The target was a bacterial multi-ubiquitin domain-containing protein, possibly just one domain of it. Its binding site ran from a short N-terminal helix across neighbouring strands and loops, mixing hydrophobic side chains with charged ones.

Target sequence: MAVEKDIEVEVWVNDKPVVLRGVRQTGASIKQAAITEGVRIDEDFVLSIELGGGRTKLVGDDDEVVVRAGERFLAIENDDNS

The starting design, a helical minibinder of 68 residues: SVNKKLLLRSIPVLKGFVIEEGLDAPGALRSLDRIEEQVDSTDDQDELARYHRRFIGVYEEVEEAYNN

Backbone model:
Amino acid sequence: MAVEKDIEVEVWVNDKPVVLRGVRQTGASIKQAAITEGVRIDEDFVLSIELGGGRTKLVGDDDEVVVRAGERFLAIENDDNS
Amino acid sequence: SVNKKLLLRSIPVLKGFVIEEGLDAPGALRSLDRIEEQVDSTDDQDELARYHRRFIGVYEEVEEAYNN
Repeated sequence: MAVEKDIEVEVWVNDKPVVLRGVRQTGASIKQAAITEGVRIDEDFVLSIELGGGRTKLVGDDDEVVVRAGERFLAIENDDNS
Repeated sequence: SVNKKLLLRSIPVLKGFVIEEGLDAPGALRSLDRIEEQVDSTDDQDELARYHRRFIGVYEEVEEAYNN
């Protein structure tokens, strides 16, 4: 649906505002949008969405999500080789 | 926090799409008009988040109508 990219949704990644183009995103596309907007992450960071009450849920690179305005994401460095 | 200006800009975009494509979705147009009035009347973040979720519901209805 061509109009999707004309619908912008603002979310938060690591407490920084990130404008997403379209309501349907993936974990990878959210991270890429954050990188483009200057958030200091890369594509290998682990993305999670905050659910409230201190709970989070992982969002894999290929997991499709419908984003809602004001949703908060955390992107955390993958610490498997430090 | 919900960006009220982006939400207010998104509503006419979706309305325009329904009209321009001639989609048989008169309920979607009425819902978008109501959502626009609701969003325009408030700065409360909880209300704006709720109205955005309603907008997303309408978006999904329009998407379904377009794909079928």

All structures and binding changes here came from a computational model that predicted and assessed the interfaces, with nothing measured.

At the start, the binder's N-terminal loop lay against target E10, W12 and A69, while its first helix followed the target's opening stretch from E10 back to M1. Its third helix covered target I7, V9 and V23, reaching R68 at one end and M1 at the other. Each variant was made from, and compared with, the best design so far, called the reference.

Y66→F was predicted to leave binding essentially unchanged. This tyrosine, near the end of the binder's third helix, rested against target M1, and phenylalanine did the same. The ring apparently supplied what the methionine needed, with little contribution from the hydroxyl. The starting design remained the reference.

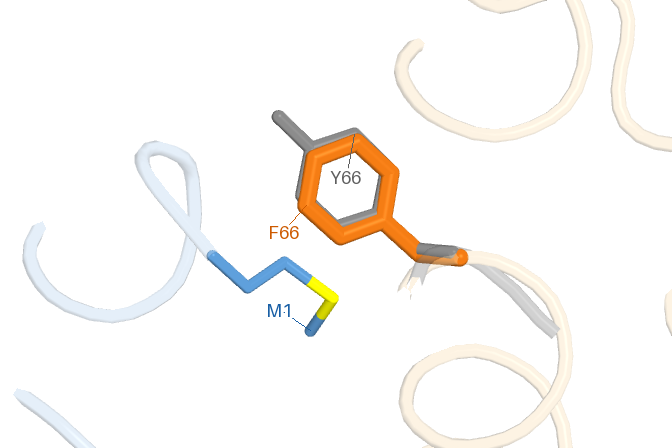
Y66→F beside target M1, with the old side chain in gray, the new one in orange and the target in blue. Only one of the repeated predictions is pictured each time, with dashes for its possible hydrogen bonds; some don't hold up in repeat predictions, and the text doesn't count them.

S10→A together with V58→A was expected to hurt badly. Binder S10, in the first helix, had only grazed target I7 and E8, and V58, in the third, had no consistent contact with the target. The variant could not be placed reliably, which those sparse contacts did not explain. Trimming the valine may have loosened the binder's own packing, but the two edits could not be separated.

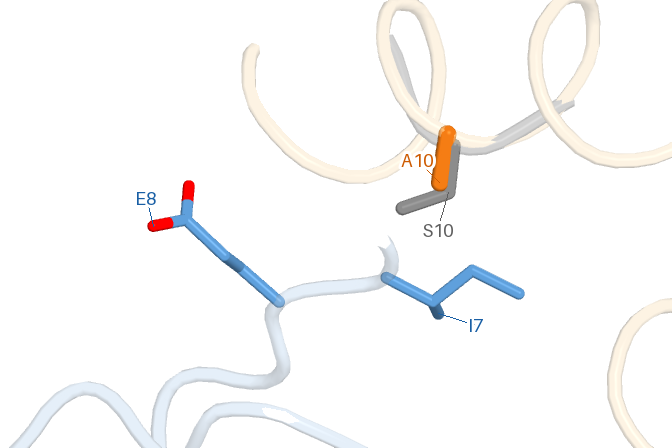
S10→A near target I7 and E8, with the variant laid onto the reference pose.

Pairing V13→E with R53→A was predicted to impair binding severely. Binder V13 had leaned on target D6 from the first helix, and binder R53 on target R68 from the third. No dependable pose emerged for the variant. A glutamate next to an aspartate would invite repulsion, while alanine would remove the long side chain that lay along R68, so either edit could have been responsible.

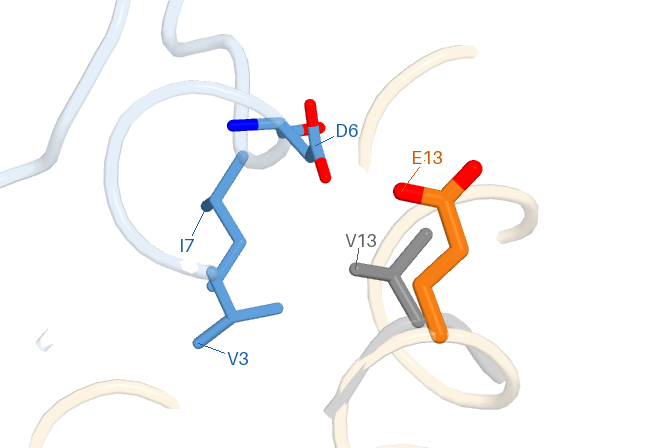
V13→E superimposed on the reference pose, alongside target V3, D6 and I7.

The variant carrying F17→N and E60→L was expected to hurt binding greatly. In the first helix, binder F17 had covered target M1 and V3, whereas E60 in the third only brushed target R24 and V66. The new complex was too uncertain to read. Replacing an aromatic ring with a small polar amide beside hydrophobic residues was a plausible cause, though the leucine's share was unknown.

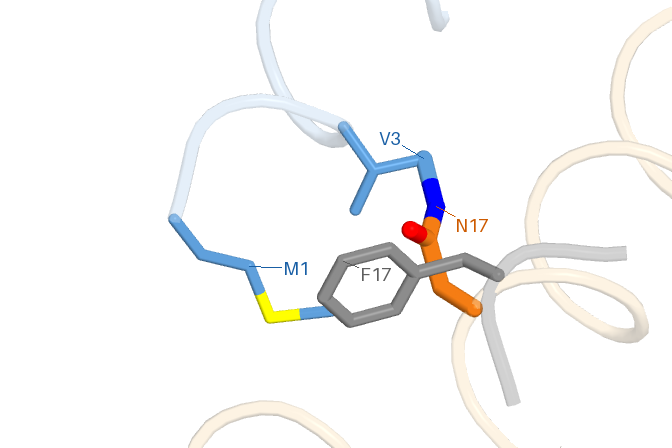
F17→N beside target M1 and V3.

For F17→L combined with Y59→V, the prediction was heavily impaired binding. Binder Y59 had reached from the third helix into a patch formed by target M1, E4, I7 and V23, sharing M1 with binder F17. Both replacements were hydrophobic, yet the variant found no convincing position on the target. That suggested that greasiness alone was insufficient, and that the size or shape of at least one ring mattered.

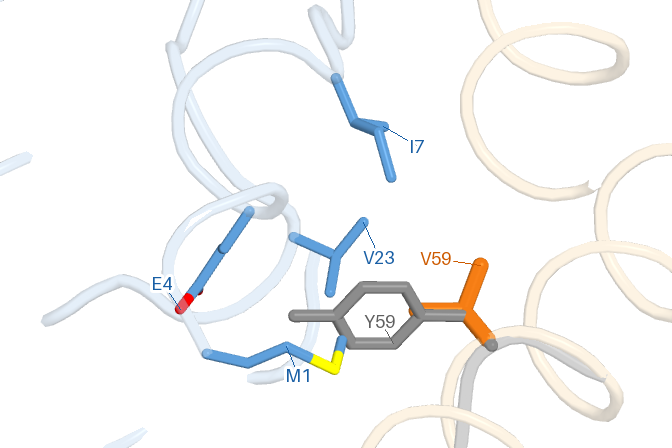
Y59→V overlaid on the reference pose, among target M1, E4, I7 and V23.

On its own, F55→Y was predicted to impair binding sharply. The phenylalanine, in the binder's third helix, had sat against target I7, and with tyrosine there was no trustworthy pose. Only a hydroxyl had been added. Probably the tip of the ring occupied a tight, nonpolar space that offered neither room nor a hydrogen-bond partner.

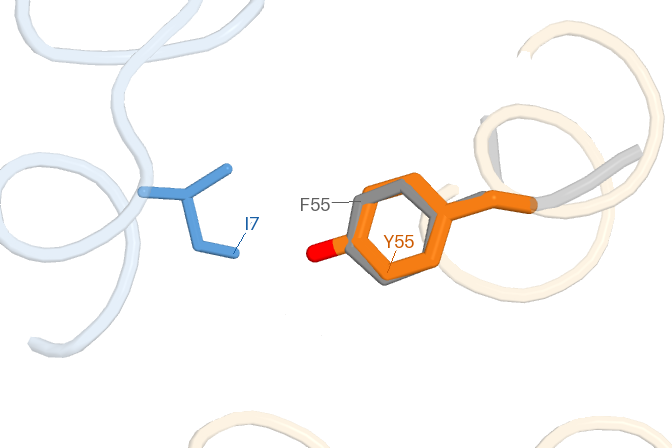
F55→Y next to target I7, with the variant placed on the reference pose.

E60→F with E64→D was expected to help a great deal. Both lay in the binder's third helix. Where the glutamate had hardly reached target R24 and V66, phenylalanine settled against both and against V23 too. An aromatic ring suits such a surface, made of valines and the aliphatic stem of an arginine, better than a carboxylate does. Binder position 64 had no stable target contact before or after, so F60 was the likelier contributor, although no variant isolated it.

The contacts of the first helix changed as well. Binder L6 exchanged target V19 for V9, binder S10 gained a hydrogen bond to the backbone of target E8, and binder V13 picked up target I7. This variant became the reference, and both edits were carried forward.

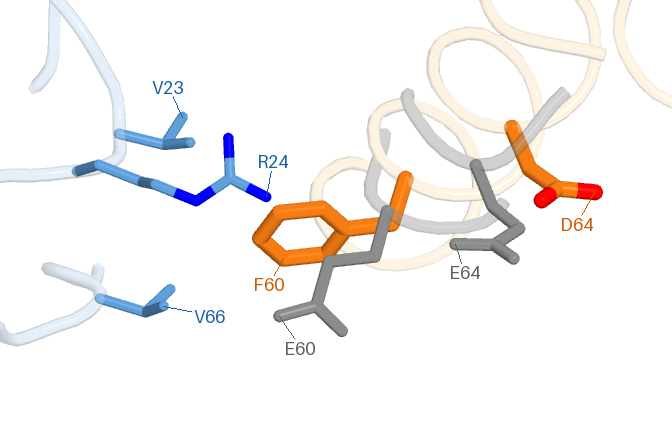
E60→F and E64→D, shown with target V23, R24 and V66.

Combining F60→W with E63→K was predicted to impair binding drastically. Binder E63, a turn along the third helix from F60, had touched target M1 and formed a salt bridge with target R24, despite lying near the like-charged E4. The variant's placement was unreliable. Lysine would have faced R24 with another positive charge, and tryptophan may have been too bulky for the patch at target V23 and V66, but neither explanation was tested alone.

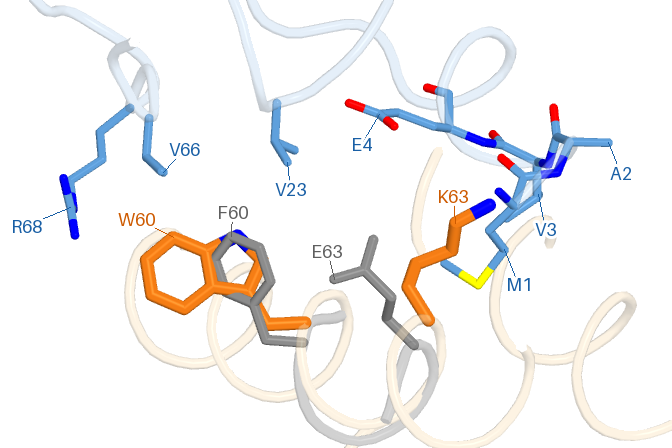
F60→W and E63→K laid onto the reference pose, with target residues including M1, E4, V23 and V66.

L7→F was predicted to improve binding. Neither side chain at this first-helix position made a lasting contact with the target, and the only contact gained was between neighbouring binder L6 and target V19. The larger ring may have adjusted how the helix sat within the binder, though direct contacts offered no explanation. F7 joined F60 and D64 in the new reference.

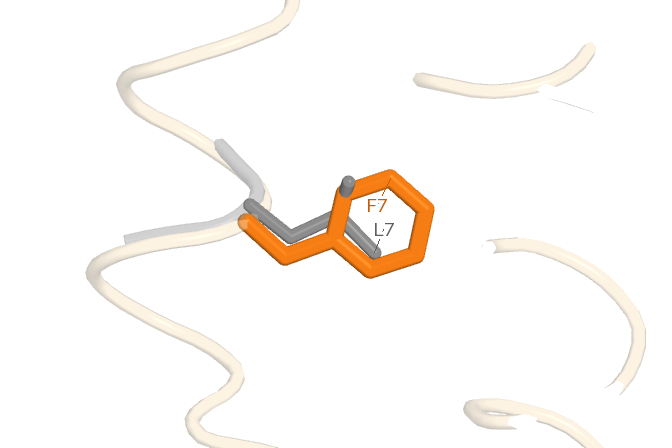
L7→F, with no target residue close enough to be drawn.

Together, N3→R and H52→D were expected to hurt considerably. Binder N3, in the N-terminal loop, had lain against target E10 and hydrogen-bonded to it. Arginine did not pair with that glutamate and merely skimmed target A69 and G70. In the third helix, aspartate kept the histidine's contact with target A69, including the hydrogen bond to its backbone, but lost target V9 and R68.

Elsewhere, binder S1 lost its backbone hydrogen bond to target W12, binder V2 moved from target A69 to E10, and binder L6 left target V9. A new hydrogen bond from binder Y59 to target E4 evidently did not compensate. Both edits put an opposite charge near a charged target residue, so local fit seemed to matter more than simple charge matching.

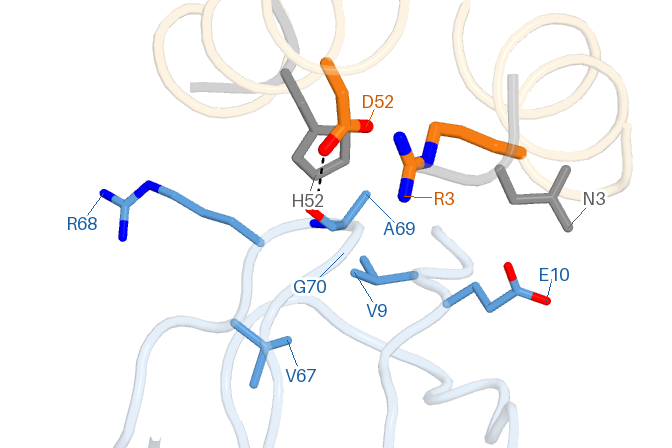
H52→D and N3→R amid target V9, E10, R68, A69 and G70.

With R53→Q, predicted binding stayed about the same. Glutamine lay against target R68 from the third helix just as arginine had. The contact therefore seemed to depend on a reasonably long side chain more than on charge, since removing a positive charge beside R68 brought no clear benefit. The edit was not kept.

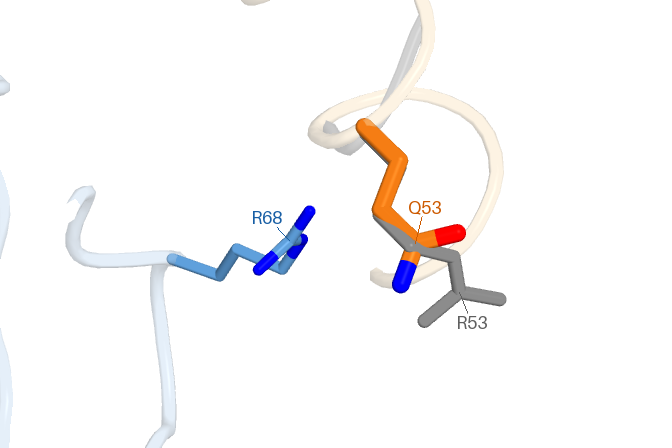
R53→Q alongside target R68.

F17→I was expected to hurt substantially. Isoleucine held on to target V3 but no longer reached M1. Around it, binder L14 gained target I7 and binder Y66 gained target V3, while binder Y59 lost target M1, binder F60 lost target V23, and the hydrogen bond from binder S10 to target E8 disappeared. The shorter, branched side chain apparently could not span the surface that the ring had covered, and the packing rearranged well beyond it.

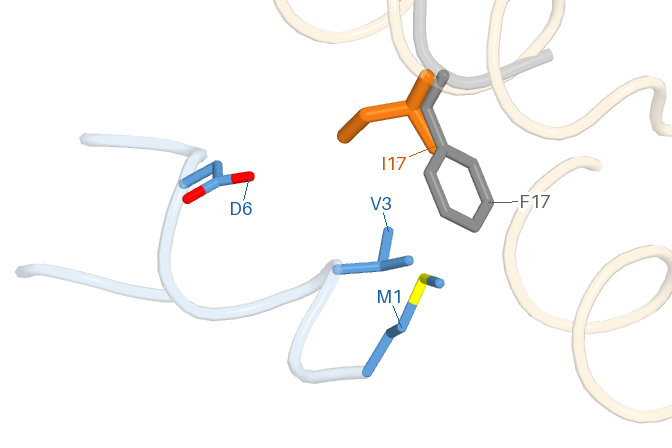
F17→I with target M1, V3 and D6.

The edit Y59→L was predicted to impair binding. Leucine retained target E4 and V23 but gave up M1 and I7. Binder E63 also lost touch with target M1, although binder S10 now rested on target I7. Consistent with the earlier variant containing valine here, this position seemed to need the reach of an aromatic ring to bridge the whole patch.

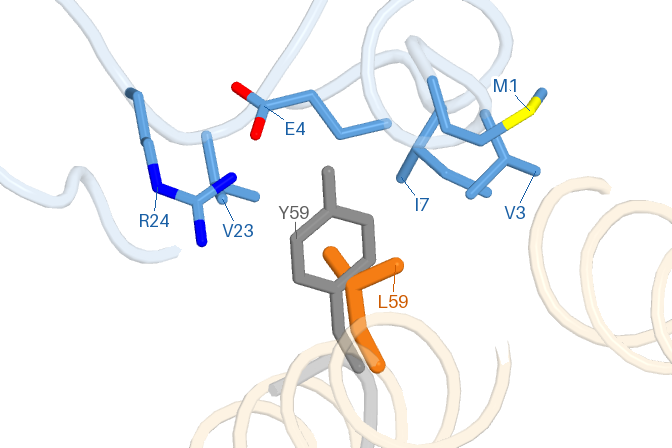
Y59→L surrounded by target M1, V3, E4, I7, V23 and R24.

When F17→Y was paired with E63→M, the edits were expected to hurt badly. Each new side chain contacted target V3 and neither kept target M1, which also slipped away from binder Y59 and Y66. The salt bridge to target R24 went with the glutamate. Dismantling the cluster around M1 and losing that charge pair offered a reasonable explanation, without showing how much was due to the added hydroxyl.

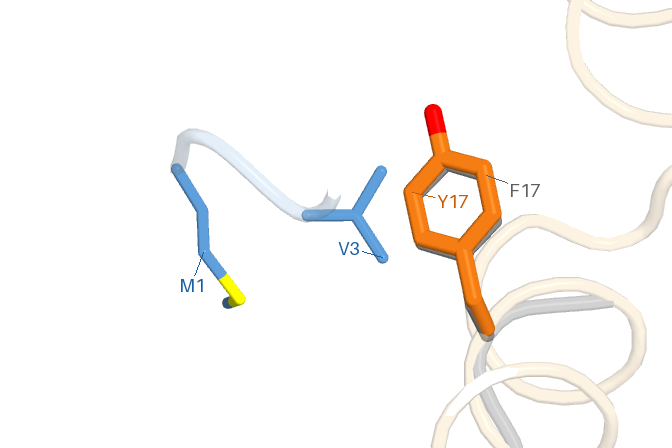
F17→Y near target M1 and V3.

E63→L alone was predicted to impair binding. Leucine removed the like-charge pairing with target E4, but it also forfeited the salt bridge to R24 and the contact with M1, making only a glancing approach to target V3. Binder F17 and Y59 lost target M1 as well. The glutamate thus seemed worth its awkward neighbour, a reading that also fitted the variants with lysine or methionine here.

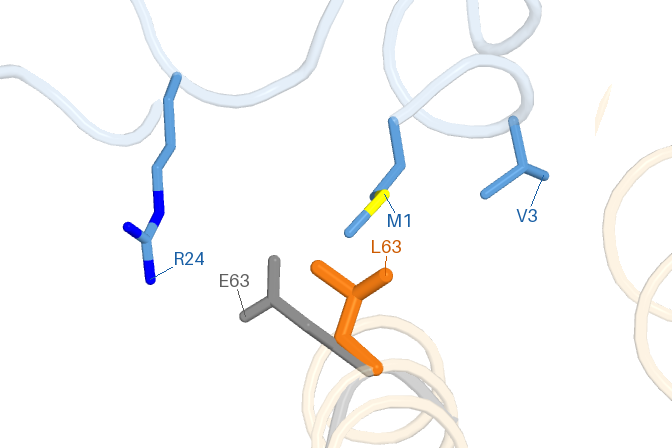
E63→L shown with target M1, V3 and R24.

V2→H was expected to hurt severely. Valine in the binder's N-terminal loop had nestled against target A69, whereas histidine lay on target E10. The hydrogen bonds from binder S1 to target W12 and from binder N3 to target E10 both vanished, as did the contact of binder L6 with target V9. Binder Y59 gained a hydrogen bond to target E4. Much the same pattern had accompanied N3→R with H52→D, suggesting that a compact hydrophobic residue on A69 kept the loop aligned with its polar partners.

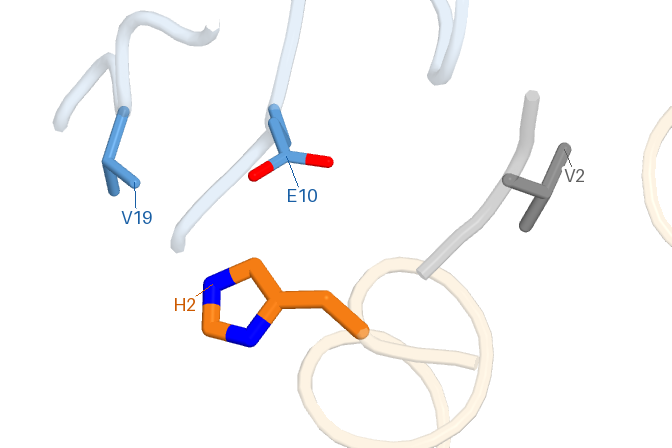
V2→H near target E10 and V19, with the reference binder laid onto the variant's pose.

F55→L was predicted to impair binding strongly. Leucine failed to maintain the ring's contact with target I7 and found no other. In the first helix, binder L6 lost target V9 and binder S10 lost its hydrogen bond to target E8, so F55 may also have supported that helix's position. Taken with the tyrosine result, this pointed to a space closely matched to phenylalanine, which leucine underfilled and a hydroxyl disrupted.

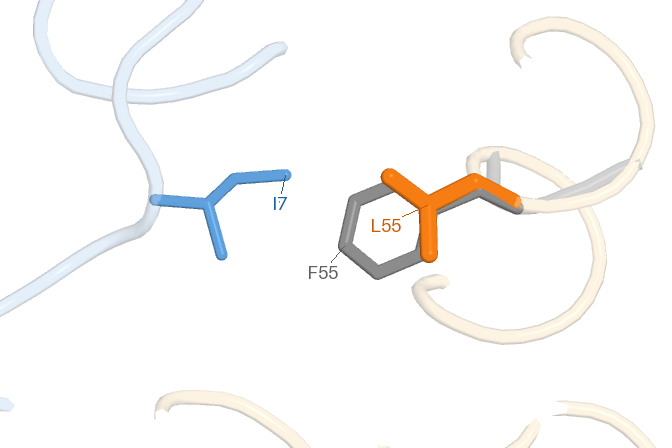
F55→L beside target I7.

The best design overall was the reference carrying L7→F, E60→F and E64→D. It was predicted to bind far better than the starting design, and its interface was modelled with confidence.

Its sequence: SVNKKLFLRSIPVLKGFVIEEGLDAPGALRSLDRIEEQVDSTDDQDELARYHRRFIGVYFEVEDAYNN

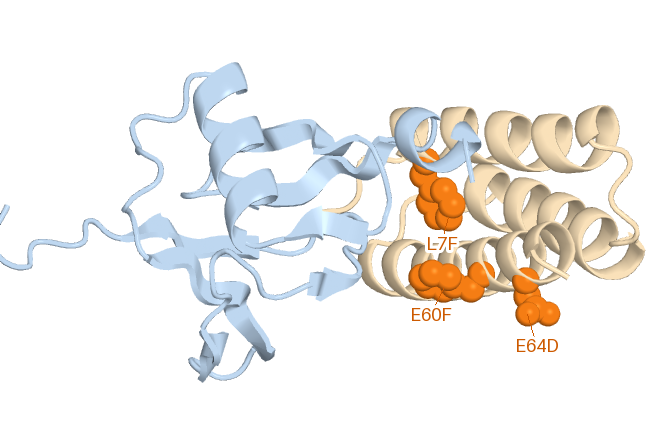
The whole final complex, with the target in pale blue, the binder in pale orange and the side chains that differ from the start as orange spheres.

For this target, the predictions favored a binder with an aromatic centre: F17 over target M1 and V3, F55 against target I7, Y59 spanning target M1, E4, I7 and V23, and F60 on target V23, R24 and V66. Smaller aliphatic residues were disfavored at binder positions 17, 55 and 59, as was tyrosine at 55. Tyrosine at 17 and tryptophan at 60 appeared only in paired edits, so the case against them was less certain. Away from direct contact, phenylalanine was preferred to leucine at binder position 7.

Around that centre, the predictions favored keeping specific polar partners. These were binder E63 with target R24, binder N3 with target E10, and binder H52 and S10 with the backbones of target A69 and E8, respectively, although N3, H52 and S10 were never edited alone. A compact hydrophobic residue suited binder position 2, while L6 and V13 lined the first helix's contact face. Binder positions 53 and 66 were more forgiving, accepting glutamine and phenylalanine, respectively. The changes to avoid were those that uncovered target M1 or I7, gave up the salt bridge to target R24, or pulled the binder's N-terminal loop away from its hydrogen bonds.